# A nanobody against HypD: review of interface substitutions

The nanobody covers a largely helical surface of the hydrogenase maturation factor HypD from Rhodobacter capsulatus. The patch has a nonpolar middle of isoleucine, leucine, proline and alanine side chains, with an acidic ridge on one side and histidines and arginines around the rim.

Target sequence: MKFASEFRDPALAKGLLAEIARLADQIGATAEKPVHIMEICGGHTHSIFRYGLDKLIHPGIEFIHGPGCPVCVLPRARVDECIEIAGRPEVIFCTFGDAMRVPGSKLSLMQAKAAGADIRMVYSPLDALELARRNPGREVVFFGLGFETTTPSTALAIQQAAREGLANFSVFCNHITVPEPIRALLDDPYMRLDGFIGPGHVSMVIGIHPYDFIAEDYGKPLVVAGFEPTDLLQSVLMVLRQISQGRAAIENQYARVVPEHGNRVSLAAIADVYERRPSFEWRGLGEIDASGLRIRAAYRAHDAEEKFGVGYAGQRAAVEEAEGCACGAVMTGRMKPVACAQFGKGCTPEMPLGALMVSSEGACAAYWQYGGARAAE

Starting nanobody sequence: QVQLQESGGGLVQPGGSLRLSCAASGFKFSDYGMSWVRQAPGEGREWVSSISYRGSKTYYADSVKGRFTIARDNVKNTLYLLMDSLKSDDTAVYYCAKDFYSTREGPFDYWGQGTQVTVSS

In silico complex, binder last:
């Protein structure tokens, strides 16, 4: 079997699949009444589809693809604000490549670049910091996008710019946090989530205890997982074991990499540079309390929202989602990508209608690339 | 706007007791862990105690274990530190601090102004 031969340890994978099936049957999980397990991280979504784990696993187990892709949750209004900043003749606007194709109200960043805006693809905030050093007559703005995996490196760049007195470097901060959208999903009366595969890379930074509320307040197990197929299978087994025992705890399958209390240096940088916004917009999910980060007053000289009077420092226009886009339903697990009327028609990787089709870690893009699109034919 | 307001400090004799309070506003208090941190004259900040968001888990520095008790009231949005068997070494400004991620010992994103505790021998 192709999928079994691609595993590092095919015998272990077969054993884990057999034990998963035994526990699923014991729980009474069926295709008609499945156990719903959300994987939060886009890297887990990618691994699930690449190795066909969604097809190999017991039919009573259903994966729900969570909001752990920062490009996928980027609001159209925030893209519009990026374009407003980037359109200024003094500005060099620096962004990760993934964000360039996300649809705004009228343009993407890619289209704005083609129309003459000075928009540059960078691979780290340090690249943008170096551009600011080399271009003292320009305003260099870095688009701070991502969860806690990327939040520390942006914080370090801000701290370094402050130490150097580098007045022409600023960040348009769209950094967000993982625990708060999970709470919002668990509070949704239409969501039926039985357990979670917790993010591997985010948890390296924040540890496992920020997830404690999931077990203590909602009675749902969460297992922080590695990205190898056997890591995922073992983590699913650990979730099912907790369900079968009537317990809920936060467990660390990825303890070889994820420290229980996270990375103290990274966490200190986050706390020094950022504070939580009272509320923050998520594409497809609406406003979520305390889920976005803003740059503290001590670093205000490096806050592009304050410097240019845009975003939450300016007047925000209401921006509705594109007609026919079902990104919210897909992201909340109410719909599979292939069930979306626009999938493969009005929404493709070439012409994305919604953000989930843009990033390779987005659920729609993963279905298109690895097997969902093949199955939908 | 997040605000943390400490109170209950003062002058006390060795072996005495004090109860510190911290009134919290501007955030959902019951979602976050809280801590006490102290700073003696001429010293760096020293973590004293932490409490989980529900109050179900408490943690203490070795220097205060068995003498201090951290508590919280999620209805009144108030953090407490009950200090017994006070020593001259406990003389410091005591700060209330909000956890960023509901973890032990920080990181802390907001601090109060502090309350002075003086234990005179």
């Amino acid at each position: 079997m192709k999928f079994a031969s691609e595993f590092r340890d095919p015998a272990l994978a077969k054993g884990l699949l057999a034990e998963i099936a035994r526990l699923a049957d014991q729980i009474g999980a069926t295709a008609e009444k499945p156990v719903h397990i959300m994987e939060i991280c886009g890297g887990h979504t990618h691994s699930i589809f690449r190795y066909g784990l969604d097809k190999l696993i017991h039919p009573g187990i259903e994966f729900i693809h969570g909001p752990g892709c920062p490009v996928c949750v980027l609001p159209r209004a925030r893209v519009d604000e990026c374009i407003e900043i980037a359109g200024r003749p003094e500005v060099i606007f620096c962004t990760f490549g993934d964000a360039m194709r996300v649809p705004g109200s009228k343009l993407s960043l890619m289209q704005a670049k083609a129309a003459g805006a000075d928009i540059r693809m960078v691979y780290s905030p340090l690249d943008a910091l170096e551009l600011a050093r080399r271009n003292p007559g320009r305003e260099v703005v870095f688009f701070g996008l991502g969860f806690e995996t990327t939040t520390p490196s942006t914080a370090l760049a801000i701290q370094q710019a402050a130490r150097e007195g580098l007045a022409n470097f600023s960040v348009f901060c769209n950094h967000i946090t993982v625990p708060e959208p999970i709470r919002a999903l668990l509070d949704d009366p239409y969501m039926r989530l039985d357990g979670f595969i917790g993010p591997g890379h985010v948890s390296m930074v924040i540890g496992i205890h920020p997830y404690d509320f999931i077990a203590e307040d909602y009675g749902k197990p969460l297992v922080v997982a590695g990205f190898e197929p056997t890591d995922l299978l073992q983590s699913v087994l650990m979730v099912l074991r907790q369900i079968s025992q009537g317990r809920a705890a936060i467990e660390n399958q990825y303890a070889r990499v994820v420290p229980e209390h996270g990375n103290r240096v990274s966490l200190a940088a986050i706390a020094d540079v950022y504070e939580r916004r009272p509320s923050f917009e998520w594409r497809g999910l609406g406003e979520i309390d305390a889920s976005g980060l803003r740059i503290r007053a001590a670093y205000r000289a490096h806050d592009a929202e304050e410097k240019f009077g845009v975003g939450y420092a300016g007047q925000r226009a209401a921006v509705e989602e594109a007609e026919g886009c079902a990104c919210g339903a897909v992201m909340t697990g109410r719909m599979k990508p292939v069930a979306c009327a626009q999938f493969g028609k009005g929404c493709t990787p070439e012409m994305p209608l919604g953000a989930l089709m843009v990033s390779s870690e987005g659920a729609c893009a993963a279905y298109w690339q690895y097997g969902g699109a093949r199955a939908a034919e | 706007q997040v605000q943390l307001q400490e109170s209950g400090g003062g002058l006390v004799q060795p072996g005495g007791s004090l109860r510190l309070s911290c009134a919290a506003s501007g955030f959902k208090f019951s979602d976050y862990g809280m801590s006490w941190v102290r700073q003696a004259p001429g010293e760096g900040r020293e973590w004293v105690s932490s409490i989980s968001y529900r109050g179900s888990k408490t943690y203490y520095a070795d220097s205060v274990k068995g003498r201090f008790t951290i508590a919280r009231d999620n209805v009144k949005n108030t953090l407490y530190l009950l200090m017994d068997s006070l020593k001259s070494d406990d003389t410091a400004v005591y700060y209330c601090a909000k956890d960023f991620y509901s973890t032990r010992e920080g990181p802390f994103d907001y601090w109060g102004q502090g309350t002075q505790v003086t234990v005179s021998s």

Numbering is sequential along each chain and follows no antibody scheme. Every residue named here with a number above 121 belongs to HypD, and the others belong to the binder.

In the starting complex, CDR2 presents Y53, R54 and K57 to the acidic ridge of HypD, formed by D212, E216 and D217. CDR3 covers the nonpolar middle with F100, Y101 and P107.

The structures and the direction of every change in binding are computational predictions that no measurement has confirmed. Each step modifies the baseline, meaning the best design so far, and is compared with it.

## Step 1: Y101W + R104W

With Y101W + R104W in CDR3, the design is slightly inferior by the score, so the starting sequence remains the baseline. Y101 hydrogen-bonds to HypD E148 and rests against E148, T177, I206, P210 and L267. Tryptophan still touches E148, I206 and L267 but gives up the rest, including the hydrogen bond. W104 reaches HypD H209, where arginine has no lasting partner. The losses at 101 may outweigh that gain, although this step cannot separate the two.

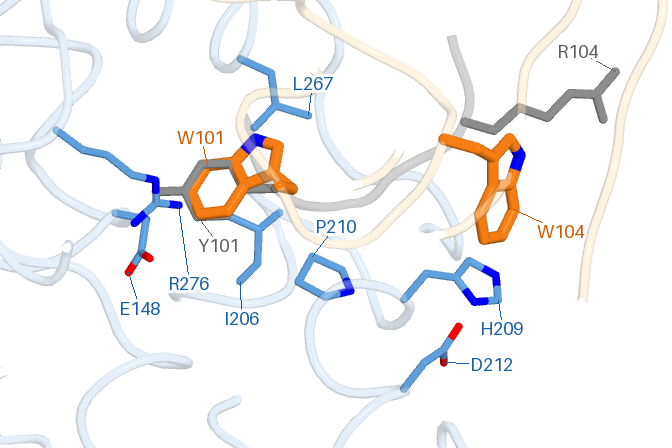
Y101W + R104W near HypD E148, I206, H209 and L267, with old side chains in gray, new ones in orange and target residues in blue. Throughout, dashed lines are the polar contacts of just the one model drawn; the discussion ignores those that don't recur across predictions.

## Step 2: K98R + D99E + R104W

The CDR3 combination K98R + D99E + R104W is about as likely to bind as the baseline, by the model, and is not kept. K98 sits close to the like charge of HypD R276, which R98 avoids. Neither acid at 99 engages the target. W104 lies against H209 and H261, and its backbone hydrogen-bonds to R264. Meanwhile CDR2 loses the Y53 hydrogen bond to D217 and the K57 salt bridge to E216, so gains and losses may cancel.

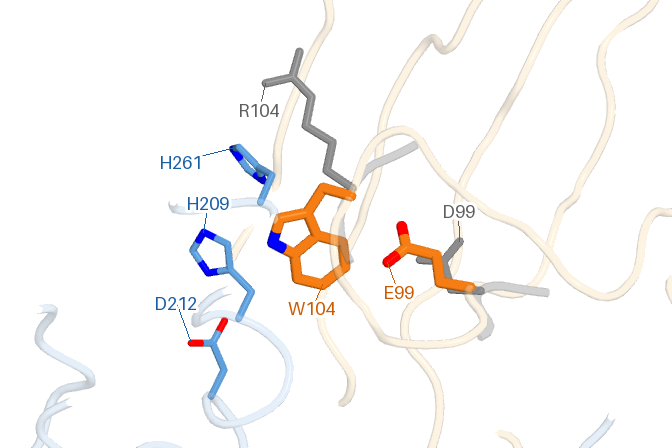
R104W + D99E, shown with HypD H209, D212 and H261.

## Step 3: Y101L

By the model, Y101L makes the nanobody less likely to bind, and tyrosine stays. Leucine touches only HypD I270, abandoning the E148 hydrogen bond and the tyrosine's broad packing. R54 in CDR2 also loses its hold on E216 and D217. This single substitution suggests that hydrophobicity is not enough at 101. The site seems to suit a ring with a hydroxyl at its tip, which neither leucine nor tryptophan supplies.

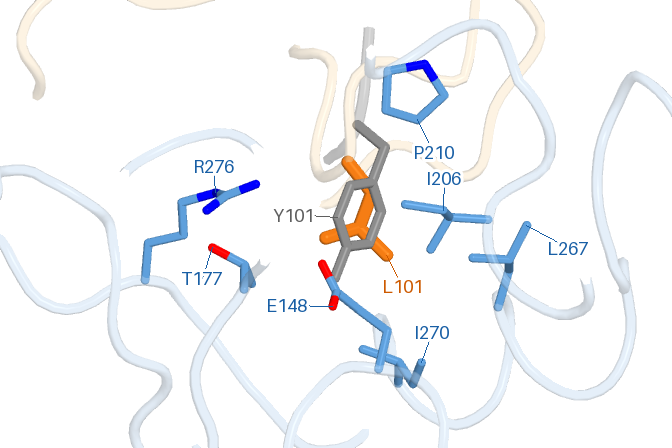
Y101L among HypD E148, T177, I206, P210, L267 and I270.

## Step 4: R104K

R104K is slightly superior by the score and becomes the baseline. The CDR3 lysine keeps the positive charge and settles against HypD H261, whereas arginine makes no stable contact. Binder Y59 also meets H261, S56 hydrogen-bonds to E216, and K57 trades its E216 salt bridge for a hydrogen bond to H209. Closer engagement of the two histidines may account for the small gain.

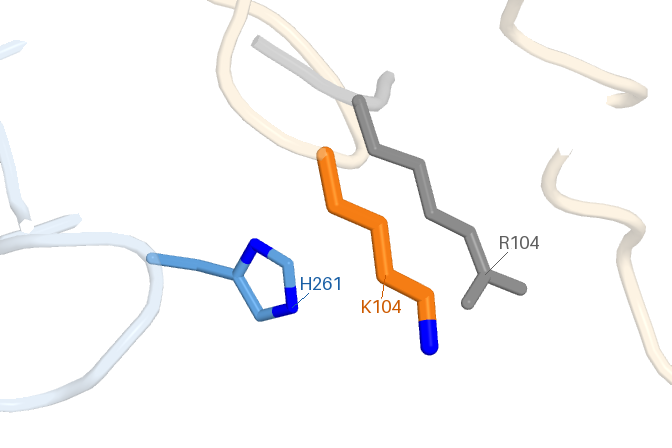
R104K beside HypD H261.

## Step 5: G33W + K104W

G33W + K104W leaves the score about level, and the baseline stands. In CDR1, W33 reaches HypD H209 from a position where glycine contacts nothing. W104 only grazes H209 and H261, in place of the lysine's packing on H261, and Y53 loses its contacts with D217. The added bulk appears to redistribute contacts with no net benefit.

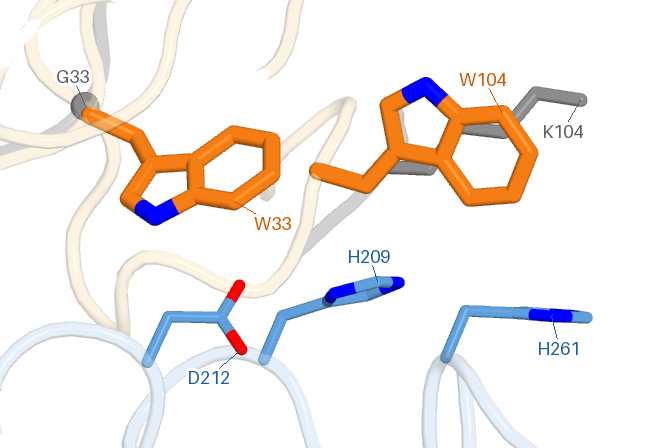
G33W + K104W with HypD H209, D212 and H261.

## Step 6: S50Y + K104W

The model finds S50Y + K104W about equally likely to bind, so neither substitution is carried forward. Position 50 in CDR2 makes no lasting target contact as serine or tyrosine. W104 spans HypD H209 and H261, where lysine meets only H261. However, K57 loses its links to H209 and D212, which could offset the wider packing.

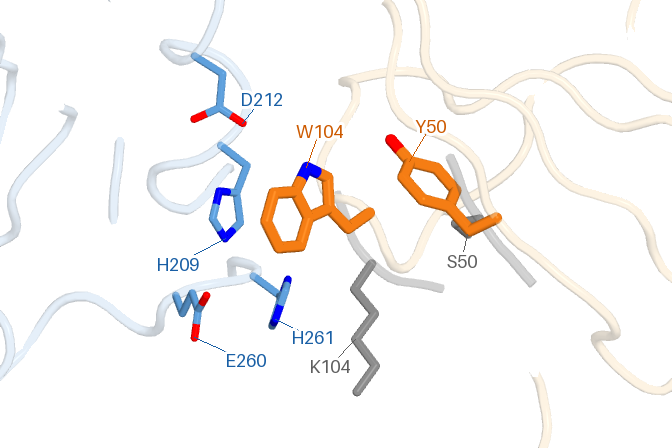
S50Y + K104W with HypD H209, D212, E260 and H261.

## Step 7: G33A + K104W

G33A + K104W scores about the same as the baseline and is set aside. Alanine at 33 in CDR1 finds no partner, just like glycine. W104 again covers both HypD histidines, while the hydrogen bonds from Y53 to D217 and from K57 to H209 disappear. As in the previous step, extra CDR3 contacts come with losses in CDR2.

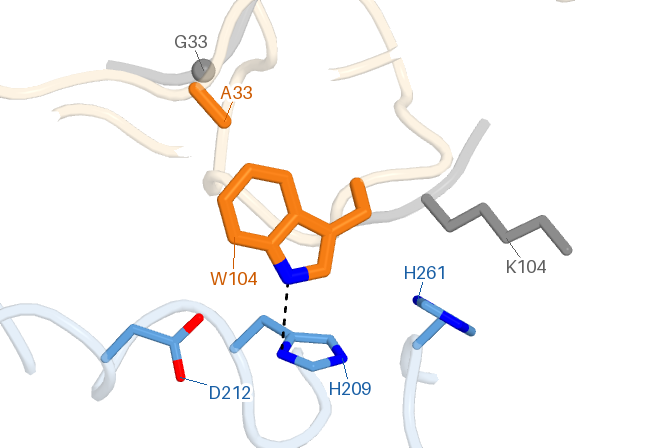
G33A + K104W, drawn with HypD H209, D212 and H261.

## Step 8: S102A + K104W

With S102A + K104W in CDR3, the design is slightly more likely to bind, by the model, and both substitutions enter the baseline. Alanine gives up the serine's faint touch on HypD H209, and the contact at 104 shifts from H261 to H209. T103 also packs against H209, while K57 leaves that histidine and recovers its E216 salt bridge. An indole offers a broad face for a histidine ring, but K104W is neutral in its other pairings. A102 may help indirectly, though neither substitution is isolated.

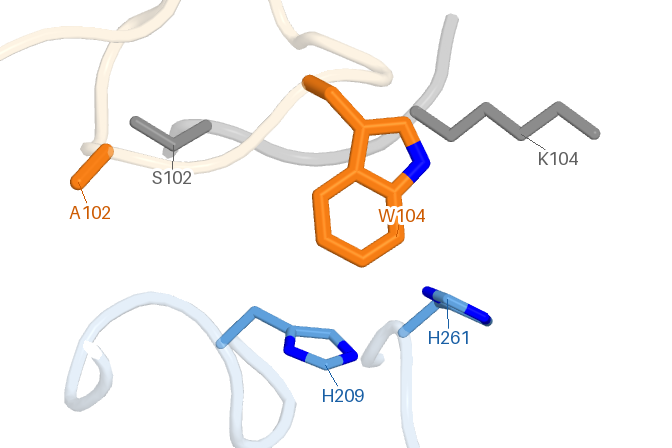
S102A + K104W near HypD H209 and H261, with the old binder superimposed on the new pose.

## Step 9: A102S + E105M

A102S + E105M proves slightly inferior by the score, leaving the baseline unchanged. The restored serine brushes HypD H209 and P210. Further along CDR3, methionine exchanges the glutamate's marginal contact with H261 for an equally marginal one with R264. Removing an acid near that arginine could be unfavorable, but contacts this light do not explain the result.

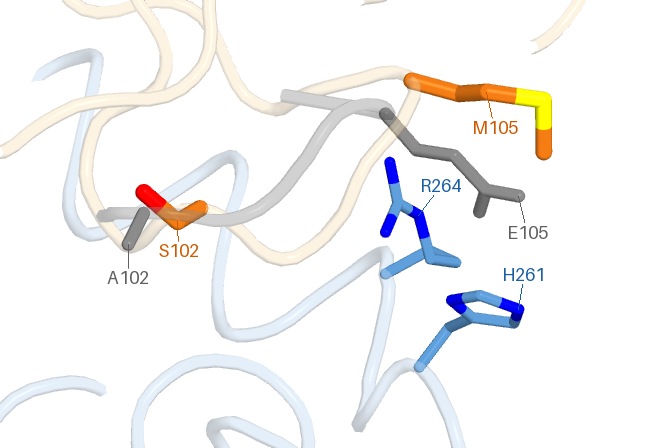
A102S + E105M with HypD H261 and R264.

## Step 10: A102S + G106S

By the model, A102S + G106S is slightly less likely to bind, and it is dropped. The two CDR3 serines merely skim HypD H209 and R264, respectively, where their predecessors have no stable contacts. T103 loses H209 and P107 loses A271, although F100 picks up A271. Glycine may permit a loop shape that serine disfavors, but A102S could also contribute.

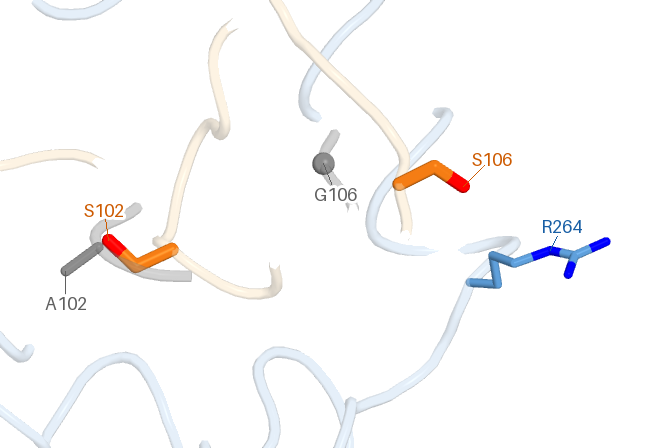
A102S + G106S, shown with HypD R264.

## Step 11: W104Q

W104Q is inferior by the score, so tryptophan remains. Glutamine lies against HypD H261 instead of H209. T103 also leaves H209, and the salt bridge from K57 to D212 breaks. This isolated change supports tryptophan in the present loop, probably because its ring holds CDR3 against H209. Since lysine and glutamine both reach H261, that contact alone seems a poor guide to the outcome.

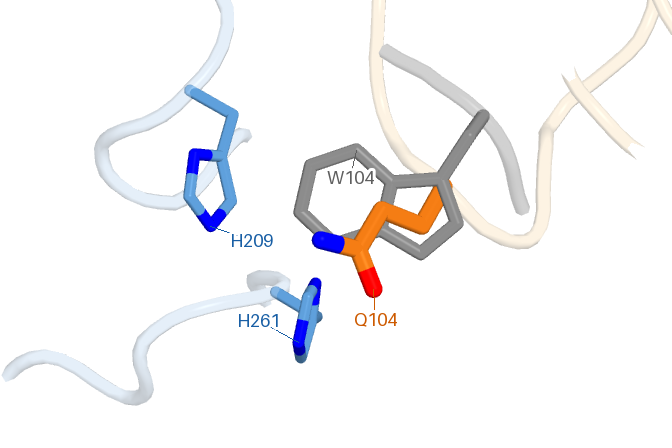
W104Q beside HypD H209 and H261.

## Step 12: S35H + A102S

The score is essentially unchanged by S35H + A102S, and the baseline holds. Position 35 in CDR1 has no steady partner with either side chain. In CDR3, S102 adds only glancing contacts with HypD H209, P210 and F213. The rest of the interface stays as it is, consistent with the neutral result.

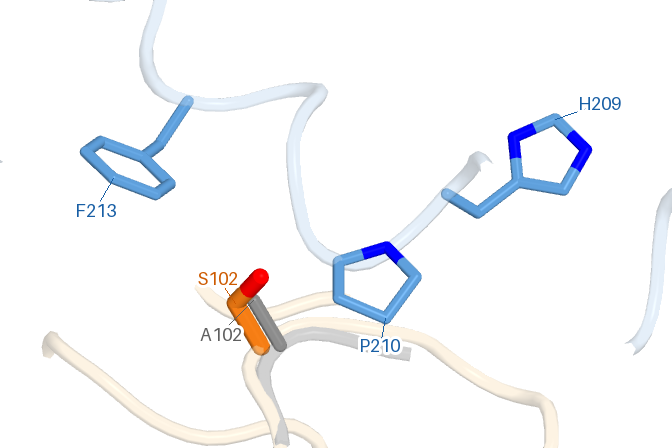
A102S near HypD H209, P210 and F213.

## Step 13: A102S + T103S

A102S + T103S makes the design more likely to bind, by the model, and becomes the baseline. Where alanine has no contact, S102 now hydrogen-bonds to the backbone of HypD P210. S103 keeps the threonine's contact with H209 but releases P210, and F100 gains A271. None of the three earlier A102S steps, all with T103, forms this hydrogen bond. Removing the threonine methyl may therefore let the neighboring serine approach P210, although T103S is not tested alone.

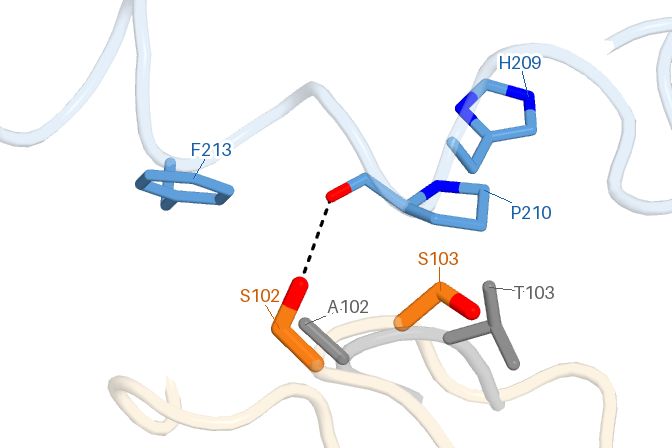
A102S + T103S beside HypD H209, P210 and F213.

## Step 14: Y53W + S103T

With Y53W + S103T, the design is inferior by the score, and neither substitution is kept. In CDR2, tryptophan extends the tyrosine's packing on HypD F213 and D217 to D212 and E216. It retains the hydrogen bond to D217 but loses the one to E216, which binder S56 now bonds instead. T103 returns to P210, and F100 loses A271. Either a poorer fit of the indole to the acidic ridge or the restored methyl could be responsible.

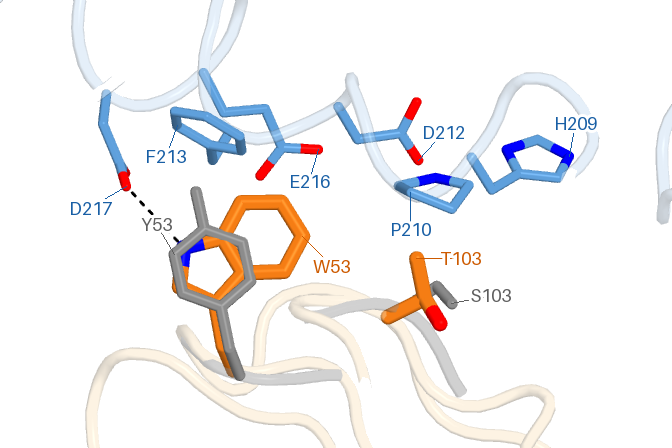
Y53W + S103T with HypD H209, P210, D212, F213, E216 and D217.

## The resulting design: T103S + R104W

The best design comes from step 13 and is far superior to the start by the score, with a confidently predicted interface. Because position 102 returns to serine, the net change is only T103S + R104W.

Final nanobody sequence: QVQLQESGGGLVQPGGSLRLSCAASGFKFSDYGMSWVRQAPGEGREWVSSISYRGSKTYYADSVKGRFTIARDNVKNTLYLLMDSLKSDDTAVYYCAKDFYSSWEGPFDYWGQGTQVTVSS

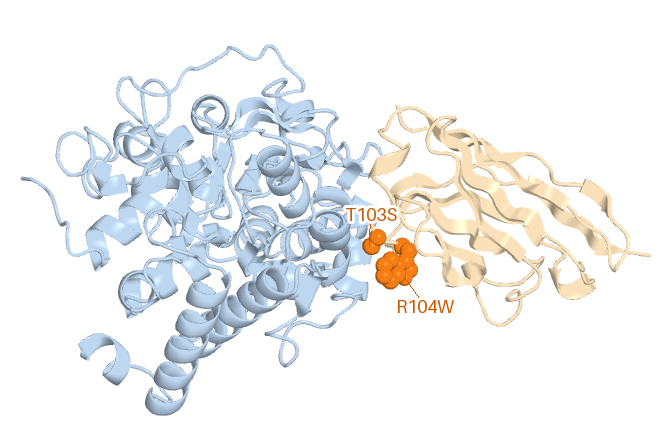
The whole final complex, with HypD in pale blue, the nanobody in pale orange and the T103S + R104W side chains as orange spheres.

## What HypD wants from a binder

The predictions favor an aromatic CDR3 over the nonpolar middle. Y101 packs against HypD P179, I206 and P210 while hydrogen-bonding to E148. F100 covers I270, A271, R276 and L293, and P107 covers L267 and A271, though neither is varied here.

Around HypD H209 and P210, they favor small serines at 102 and 103 followed by tryptophan at 104. In that loop, E105 engages both histidines, and the backbones of E105 and G106 hydrogen-bond to R264. At the acidic ridge, the favored design keeps hydrogen-bond donors and positive charges: Y53, R54 and K57.

The predictions argue most directly against leucine at 101 and glutamine at 104. Tryptophan at 53 or 101, methionine at 105 and serine at 106 are also suspect, but appear only in combinations. Designs with larger side chains at 33, 35 or 50 show no predicted advantage, so a close fit of CDR3 seems to matter more than added bulk.